Side-chain substitutions in a nanobody against a helix-turn-helix protein

The target was a DNA-binding helix-turn-helix protein from Anaerofustis, or possibly one domain of it. The site lay mostly on its helices and extended into adjoining loops.

Target sequence: MKIDYRKLGKRLKEERKKQGVTQEKLAEYVNLSVSHLSHIENGNEKTSLQTIVNIANVLNVSLDDLLDLDLGKRSMYLTIREIDLLFKDCTKEERKILIDNLNY

Starting nanobody sequence: QVQLQESGGGLVQAGGSLRLSCAASGRSISDYAMGWYRQAPGKEREFVATINAVGNIDYADSVKGRFTISRDNAKNTVYLQMNSLKPEDTAVYYCAAADAGVPLGVLAREEKYDYWGQGTQVTVSS

A model of the two together, with the target as the first chain:
């Protein structure tokens, strides 16, 4: 599959609202402007995967839940080859972030 | 300013259960995220569980599936039900309160809690 940043942003918005956290408060904890966070949540601005991960960590949402991955049937440790099987057209930077944040 | 008082600690055999209570006064706990921390002798205080003002919950991995945090805003009290207790759970348990607007992933950080109880001892014998 391909990483869908618009869908990731929407899922983070849903989780923030579920927790009762304002955009103002979340932006403070992730060092973003409120405007920038709003654009990320609504899919109106391209953003890095690392930014998505930073927001997810503050909300206590795992990257595998955000990506809707079924990792329970696999080794908890993912190699570069296994990342390439799961995700198509990842950049080198994206691949490293996925490895760093999908391996417990 | 809220004041917190823990109770319900004691001596219990391994495999047993205890329910801790944290009674709040001065302010309603509805204005706070609430947490439990514990400190064993010679160790740093560690996160156990948190419940935010809207009811979302997180647990430390070491207690997940065995401990349950809950809140009763009408009684101004937070509970920690501790089941399947192990000797490693022996510690002083502290109740704490943080600002309601703190995101869940941050509520495992001790420094986000502004108000603390005096603690209650839990001892689990083998």
């Amino acid at each position: 599959m391909k990483i869908d940043y618009r869908k990731l942003g929407k899922r983070l918005k849903e989780e923030r609202k579920k927790q009762g956290v304002t955009q103002e408060k979340l932006a403070e904890y992730v060092n973003l402007s409120v405007s920038h966070l709003s654009h990320i949540e609504n899919g109106n601005e391209k953003t890095s995967l690392q930014t998505i991960v930073n927001i997810a960590n503050v909300l206590n949402v795992s990257l595998d839940d955000l990506l809707d991955l079924d990792l329970g049937k696999r080794s908890m440790y993912l190699t570069i080859r296994e990342i390439d099987l799961l995700f198509k057209d990842c950049t080198k930077e994206e691949r490293k972030i996925l490895i760093d944040n999908l391996n417990y | 300013q809220v004041q917190l008082q823990e109770s319900g600690g004691g001596l219990v055999q391994a495999g047993g259960s205890l329910r801790l209570s944290c009674a709040a006064s001065g302010r309603s706990i509805s204005d706070y995220a609430m947490g439990w921390y514990r400190q064993a002798p010679g160790k740093e205080r560690e996160f156990v569980a948190t419940i935010n003002a809207v009811g979302n919950i997180d647990y430390a991995d070491s207690v997940k599936g065995r401990f349950t945090i809950s809140r009763d805003n009408a009684k101004n009290t937070v509970y920690l039900q501790m089941n399947s207790l192990k000797p490693e759970d022996t510690a002083v348990y502290y109740c704490a309160a943080a600002d309601a607007g703190v995101p869940l992933g941050v509520l495992a950080r001790e420094e986000k809690y502004d108000y603390w109880g005096q603690g209650t001892q839990v001892t689990v014998s083998s």

Every structure and effect described here was computed rather than measured.

In the starting model, the nanobody's CDR3 loop lay against target Gln19, Val21, Tyr29, Val58 and Asn60, while CDR2 also met target Gln19. Each step made substitutions in the nanobody and was compared with the parent, the best design up to that point. Residues below belong to the nanobody unless marked as the target's.

The first step combined p.Gly101Lys and p.Val106Tyr in CDR3, and the variant was predicted to bind far worse. Gly101 had grazed target Val21 and Lys25, while Val106 had rested on target Tyr29. The variant had no reliable placement, so its contacts were unknown. Like charges near target Lys25, or a bulky ring at 106, may have been responsible.

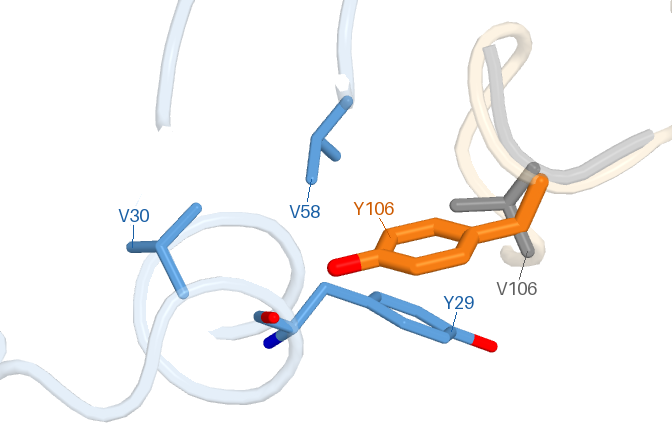
The p.Val106Tyr substitution overlaid on the parent's pose near target Tyr29 and Val58, with the old side chain gray, the new one orange and target residues blue. Dashes in these pictures mark polar contacts in a single prediction; the description keeps to bonds found in a majority of the models.

Next came p.Asn52Ile in CDR2 with p.Gly105Ala in CDR3, a pair predicted to bind worse. Asn52 had only brushed target Gln19, but Gly105 had formed a backbone-to-backbone hydrogen bond with target Val58. Glycine lets backbones approach closely, so even a methyl group might have interfered, although the new complex was too uncertain to show this.

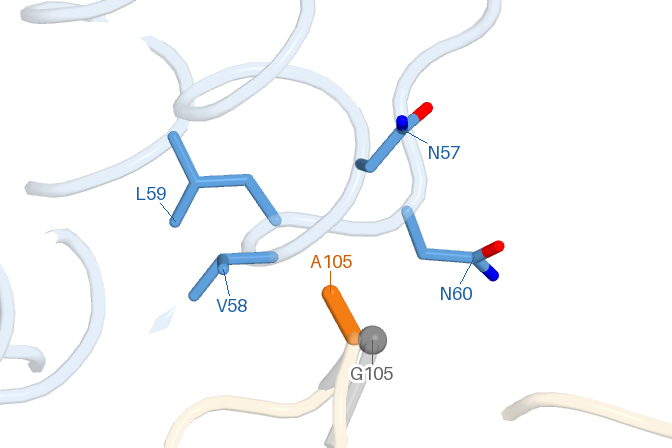
An overlay of p.Gly105Ala near target Asn57, Val58 and Leu59.

With p.Asp99Gln and p.Gly105Trp, both in CDR3, predicted binding was far worse. Asp99 had made faint contact with target Lys25, and glutamine removed a complementary charge. Tryptophan put the largest side chain where Gly105 had approached the backbone of target Val58. Crowding seemed plausible, but no dependable arrangement emerged.

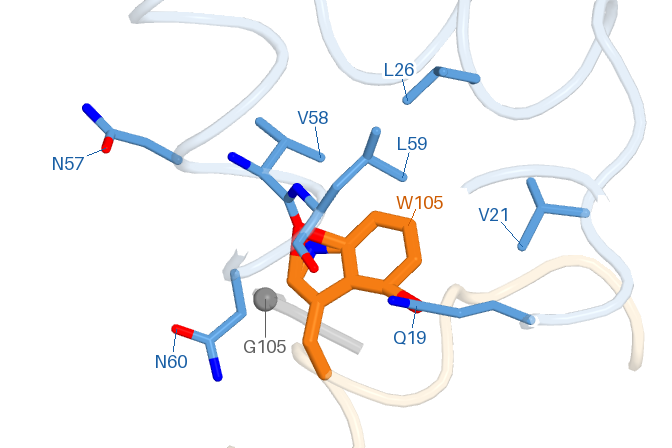
A close-up of p.Gly105Trp with target Gln19, Leu26 and Val58.

The variant carrying p.Asn56Ser in CDR2 and p.Lys112Arg in CDR3 was predicted to bind worse. Asn56 had skimmed target Lys18 and Gln19, and Lys112 had lain against target Tyr29. Both substitutions were conservative, keeping polarity at one position and positive charge at the other. With the new geometry unresolved, the contacts did not explain the loss.

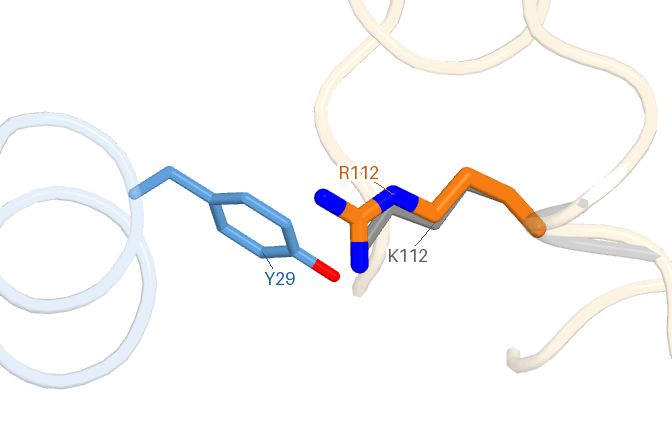
An overlay of p.Lys112Arg beside target Tyr29.

Pairing p.Val54Leu in CDR2 with p.Gly101Tyr in CDR3 gave far worse predicted binding. Val54 had leaned on target Gln19, and Gly101 had sat just within reach of target Val21 and Lys25. The variant could not be placed with confidence. Both side chains grew, and losing glycine may also have restricted a bend that CDR3 needed.

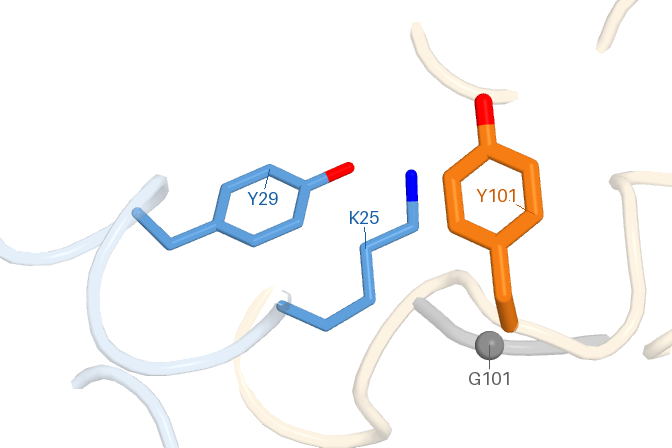
An overlay of p.Gly101Tyr near target Lys25 and Tyr29.

The CDR3 substitutions p.Val102Phe and p.Gly105Ala were together predicted to bind far worse. Val102 had made only glancing contact with target Tyr29. Phenylalanine could in principle stack on that ring, but no trustworthy model supported this. Alanine again added bulk at the backbone bond to target Val58, so the loss could not be pinned on phenylalanine.

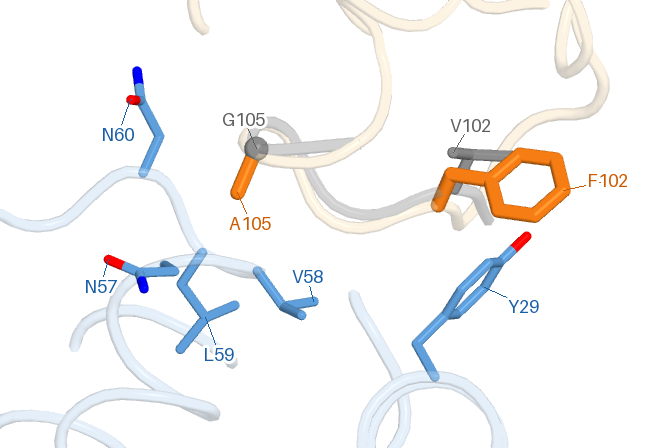
Overlays of p.Val102Phe and p.Gly105Ala near target Tyr29 and Val58.

A step with p.Pro103Phe and p.Gly105Leu, also in CDR3, was predicted to bind far worse. Pro103 had nestled among target Val21, Tyr29 and Val58, its ring probably stiffening the loop near Gly105. The replacements were hydrophobic but much larger, and the binding mode became uncertain, suggesting that shape mattered here as well as hydrophobicity.

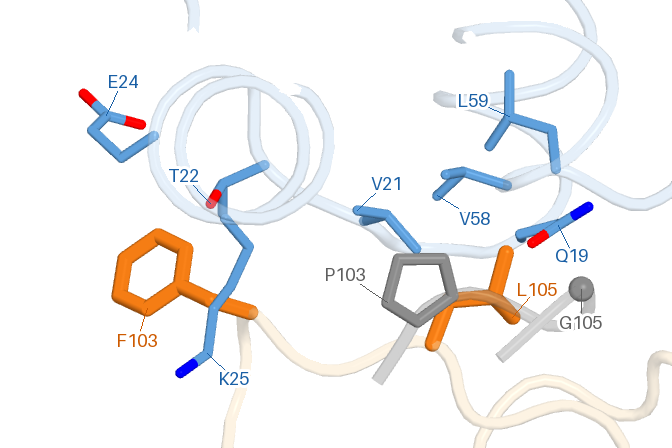
Overlays of p.Pro103Phe and p.Gly105Leu near target Val21, Lys25 and Val58.

For p.Ala53Val in CDR2 with p.Val106Leu in CDR3, the prediction was far worse binding. Ala53 had made no consistent contact, so any effect there may have come through loop shape. Leucine branches farther from the backbone than valine and might have met target Tyr29 differently. Without a credible complex, the cause remained open.

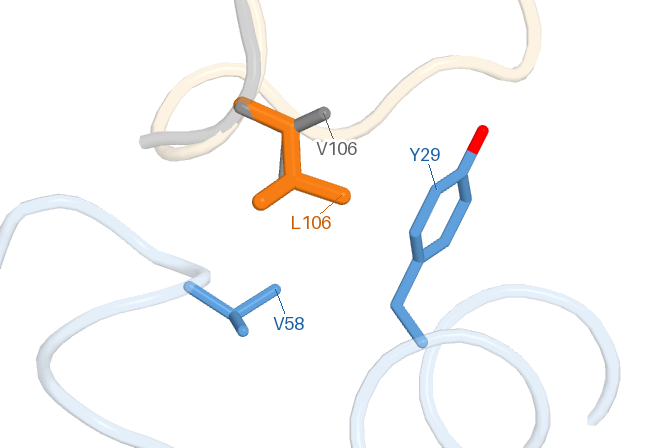
An overlay of p.Val106Leu near target Tyr29 and Val58.

The starting design, still the parent, then received p.Val102Leu and p.Val106Ile in CDR3 and was predicted to bind better. Leu102 settled against target Tyr29, which valine had hardly reached. Ile106 kept its contact with that ring and extended to target Val58. Elsewhere, Asn52 gained a hydrogen bond to the backbone of target Gln19. An extra carbon at each position plausibly filled out the hydrophobic interface, though their contributions were not separated. This variant became the parent.

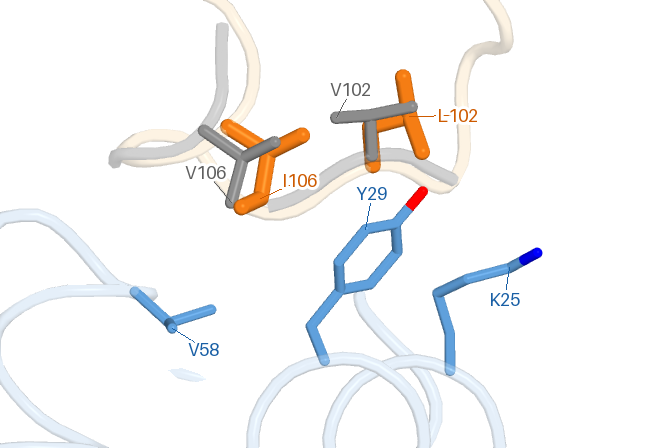
A close-up of p.Val102Leu and p.Val106Ile with target Lys25, Tyr29 and Val58.

On this parent, p.Pro103Leu and p.Gly105Asn led to far worse predicted binding. They replaced the proline seated among target Val21, Tyr29 and Val58 and the glycine bonded to the target's backbone. No clear binding mode remained, consistent with this stretch of CDR3 relying on the unusual backbone preferences of proline, glycine or both.

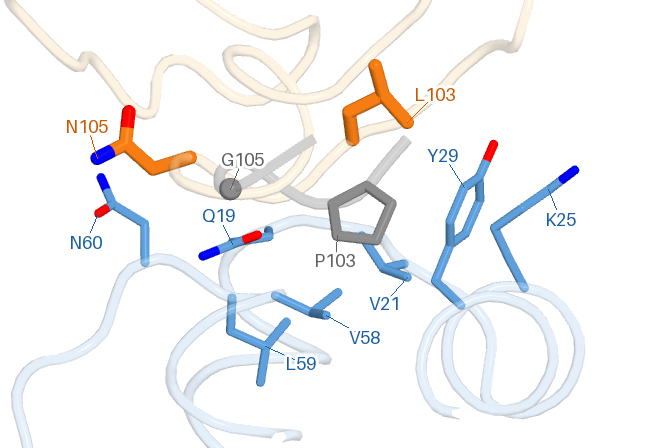
Overlays of p.Pro103Leu and p.Gly105Asn near target Val21, Tyr29 and Val58.

Combining p.Ile106Val with p.Lys112Glu produced a variant predicted to bind far worse. Valine removed the extra carbon with which Ile106 had reached target Val58. Glutamate reversed the charge at 112 and shortened the hydrocarbon stretch that had lain on target Tyr29. Either could have loosened the packing, but the new contacts could not be established.

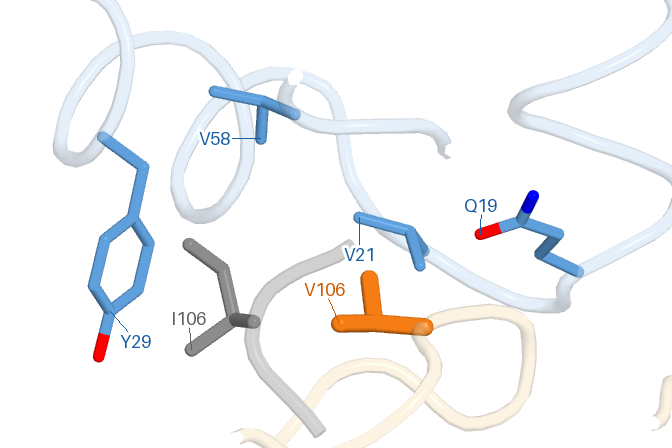
An overlay of p.Ile106Val near target Val21, Tyr29 and Val58.

The next step made p.Val54Arg and p.Asp58Lys in CDR2, and the result was predicted to bind better. Where Val54 had touched target Gln19, the longer Arg54 lay against target Gly20 and hydrogen-bonded to the backbone of target Lys17. Arginine suits the exposed carbonyls often found at a helix end. Nanobody Lys58 kept the hydrogen bond that aspartate had made to target Asn60 and added packing against it. Either substitution may have driven the gain, and both were carried forward in the new parent.

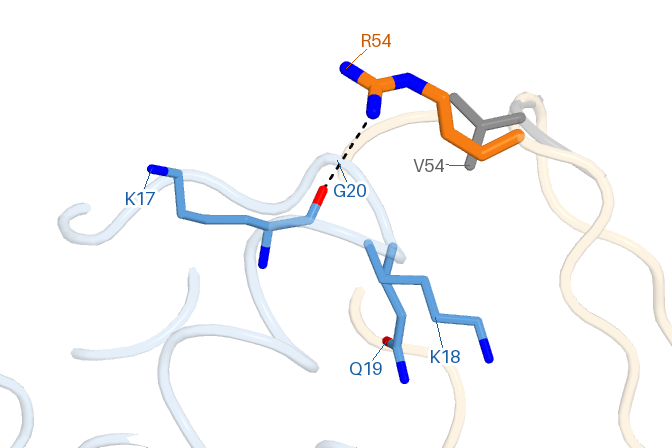
A close-up of p.Val54Arg with target Lys17, Gln19 and Gly20.

With p.Arg54Gly and p.Ile106Val, the nanobody was predicted to bind worse. Gly54 had no lasting contact, giving up arginine's hydrogen bond to target Lys17 and its packing against target Gly20. Val106 still met target Tyr29 but fell short of target Val58. Both positions lost reach, which probably accounted for the decline.

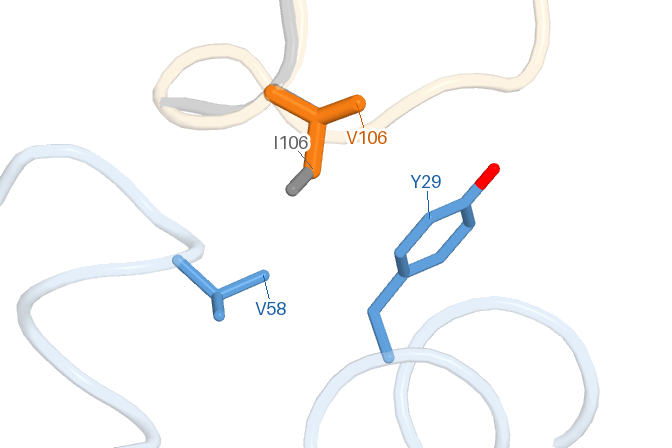
A close-up of p.Ile106Val with target Tyr29 and Val58.

Introducing p.Lys58Phe and p.Ile106Ala made predicted binding far worse. Phe58 still lay against target Asn60, but its side chain could not supply lysine's hydrogen bond. Ala106 retained contact with target Tyr29 and lost target Val58. Merely touching the target was apparently insufficient once the polar bond and the broader hydrophobic contact were both gone.

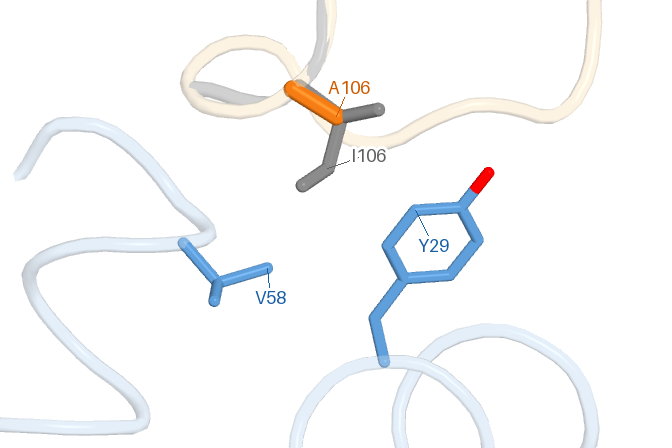
A close-up of p.Ile106Ala with target Tyr29 and Val58.

The pair p.Leu102Asp and p.Ile106Leu was predicted to bind far worse. Both original residues had pressed against target Tyr29, with Ile106 also meeting target Val58, and the variant found no convincing position. Aspartate is costly to shield from water, so it was probably a poor partner for the aromatic ring, while leucine altered the branching at 106.

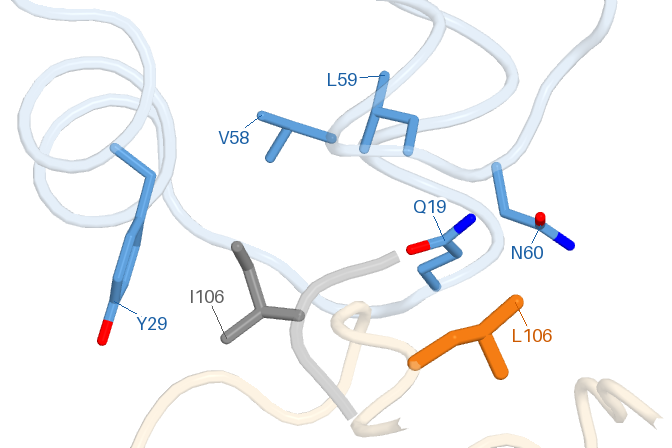
An overlay of p.Ile106Leu near target Tyr29, Val58 and Leu59.

When p.Ile106Leu came with p.Leu102Val instead, the variant was predicted to bind worse than the parent. Leu106 kept contact with target Tyr29 and Val58, but Val102 scarcely reached the tyrosine, and Lys112 lost both the packing and the hydrogen bond it had made there in the parent. This variant differed from the preceding one only at 102, so its smaller loss indicated that valine was better tolerated there than aspartate.

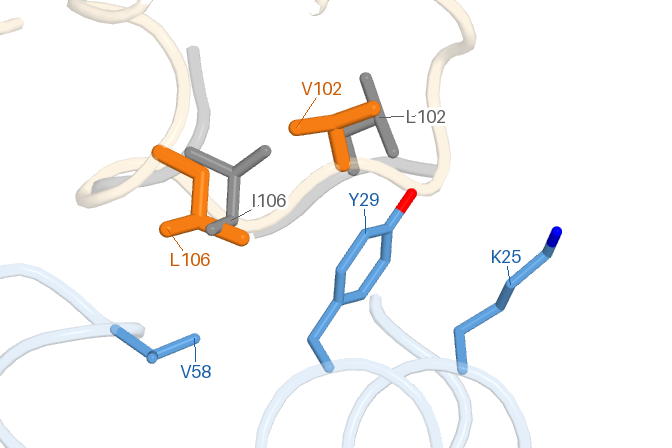
A close-up of p.Leu102Val and p.Ile106Leu with target Lys25, Tyr29 and Val58.

A variant with p.Arg54Trp in CDR2 and p.Pro103Asp in CDR3 was predicted to bind far worse. Tryptophan lacked the flexible reach with which arginine had bonded to target Lys17, and aspartate put a charge where proline had met target Val21, Tyr29 and Val58. Both were plausible penalties, though the complex was too poorly defined to confirm either.

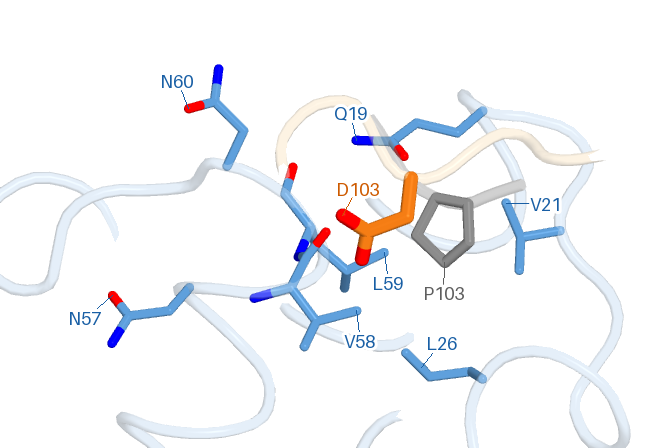
An overlay of p.Pro103Asp near target Val21, Leu26 and Val58.

Together, p.Arg54Leu in CDR2 and p.Leu104Arg in CDR3 gave far worse predicted binding. A leucine side chain at 54 could not hydrogen-bond to target Lys17. Leu104 had bonded to target Gln19 through its backbone and rested against target Asn60, and a long, charged replacement may have unsettled that fit. Where the variant sat was unclear.

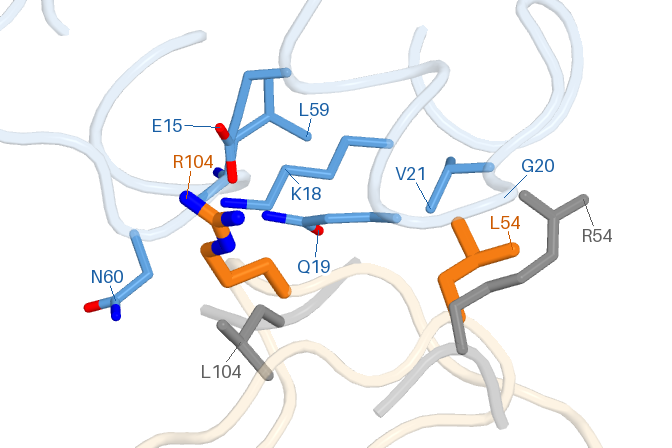
Overlays of p.Arg54Leu and p.Leu104Arg near target Gln19, Gly20 and Asn60.

With p.Leu104Thr and p.Ile106Phe in CDR3, the nanobody was predicted to bind far worse. Threonine offered less surface than leucine had presented to target Asn60, while phenylalanine may have been too large for isoleucine's place beside target Tyr29 and Val58. No reliable structure was available to distinguish these explanations.

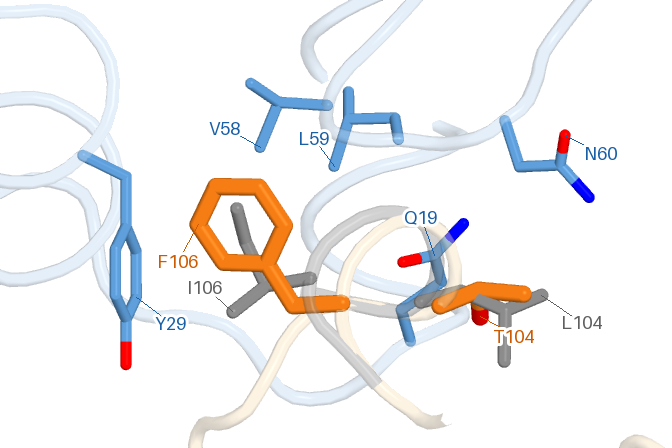
Overlays of p.Leu104Thr and p.Ile106Phe near target Tyr29, Val58 and Asn60.

The best design in the series carried p.Val54Arg, p.Asp58Lys, p.Val102Leu and p.Val106Ile. It was predicted to bind far better than the start, and its interface was modelled with confidence.

Final nanobody sequence: QVQLQESGGGLVQAGGSLRLSCAASGRSISDYAMGWYRQAPGKEREFVATINARGNIKYADSVKGRFTISRDNAKNTVYLQMNSLKPEDTAVYYCAAADAGLPLGILAREEKYDYWGQGTQVTVSS

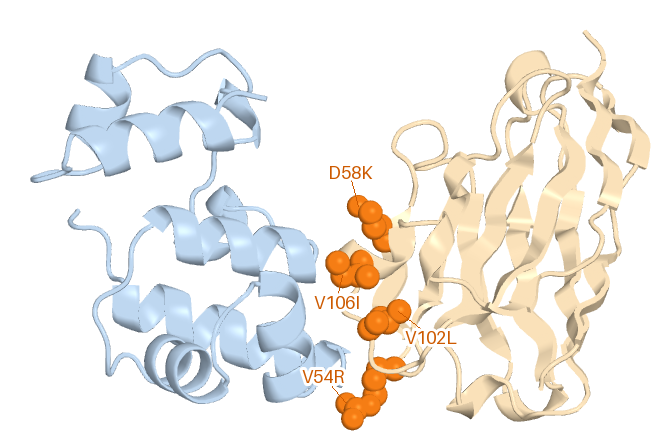
The whole final complex, with the target pale blue, the nanobody pale orange and the side chains that differ from the start as orange spheres.

The predictions favored a closely fitted hydrophobic CDR3 over target Val21, Tyr29 and Val58. That meant leucine at 102, proline at 103 and isoleucine at 106, with Lys112 adding packing and a hydrogen bond to target Tyr29. The loop's backbone also took part, bonding through Leu104 to target Gln19 and through Gly105 to target Val58. In CDR2, they favored polar side chains: the long Arg54 and Lys58 reaching the backbone of target Lys17 and target Asn60 respectively, Asn52 bonding to the backbone of target Gln19, and Asn56 lying against target Lys18 and Gln19.

The predictions disfavored variants that replaced Gly101, Pro103, Leu104 or Gly105, put an acidic residue at 102, 103 or 112, or made 106 smaller or aromatic. Because the substitutions came in pairs, most of these warnings applied to combinations rather than to single residues. Overall, the preferred binder had medium-sized aliphatic side chains around the target's tyrosine, glycine where the backbones met, and long hydrogen-bond donors in the neighboring loop.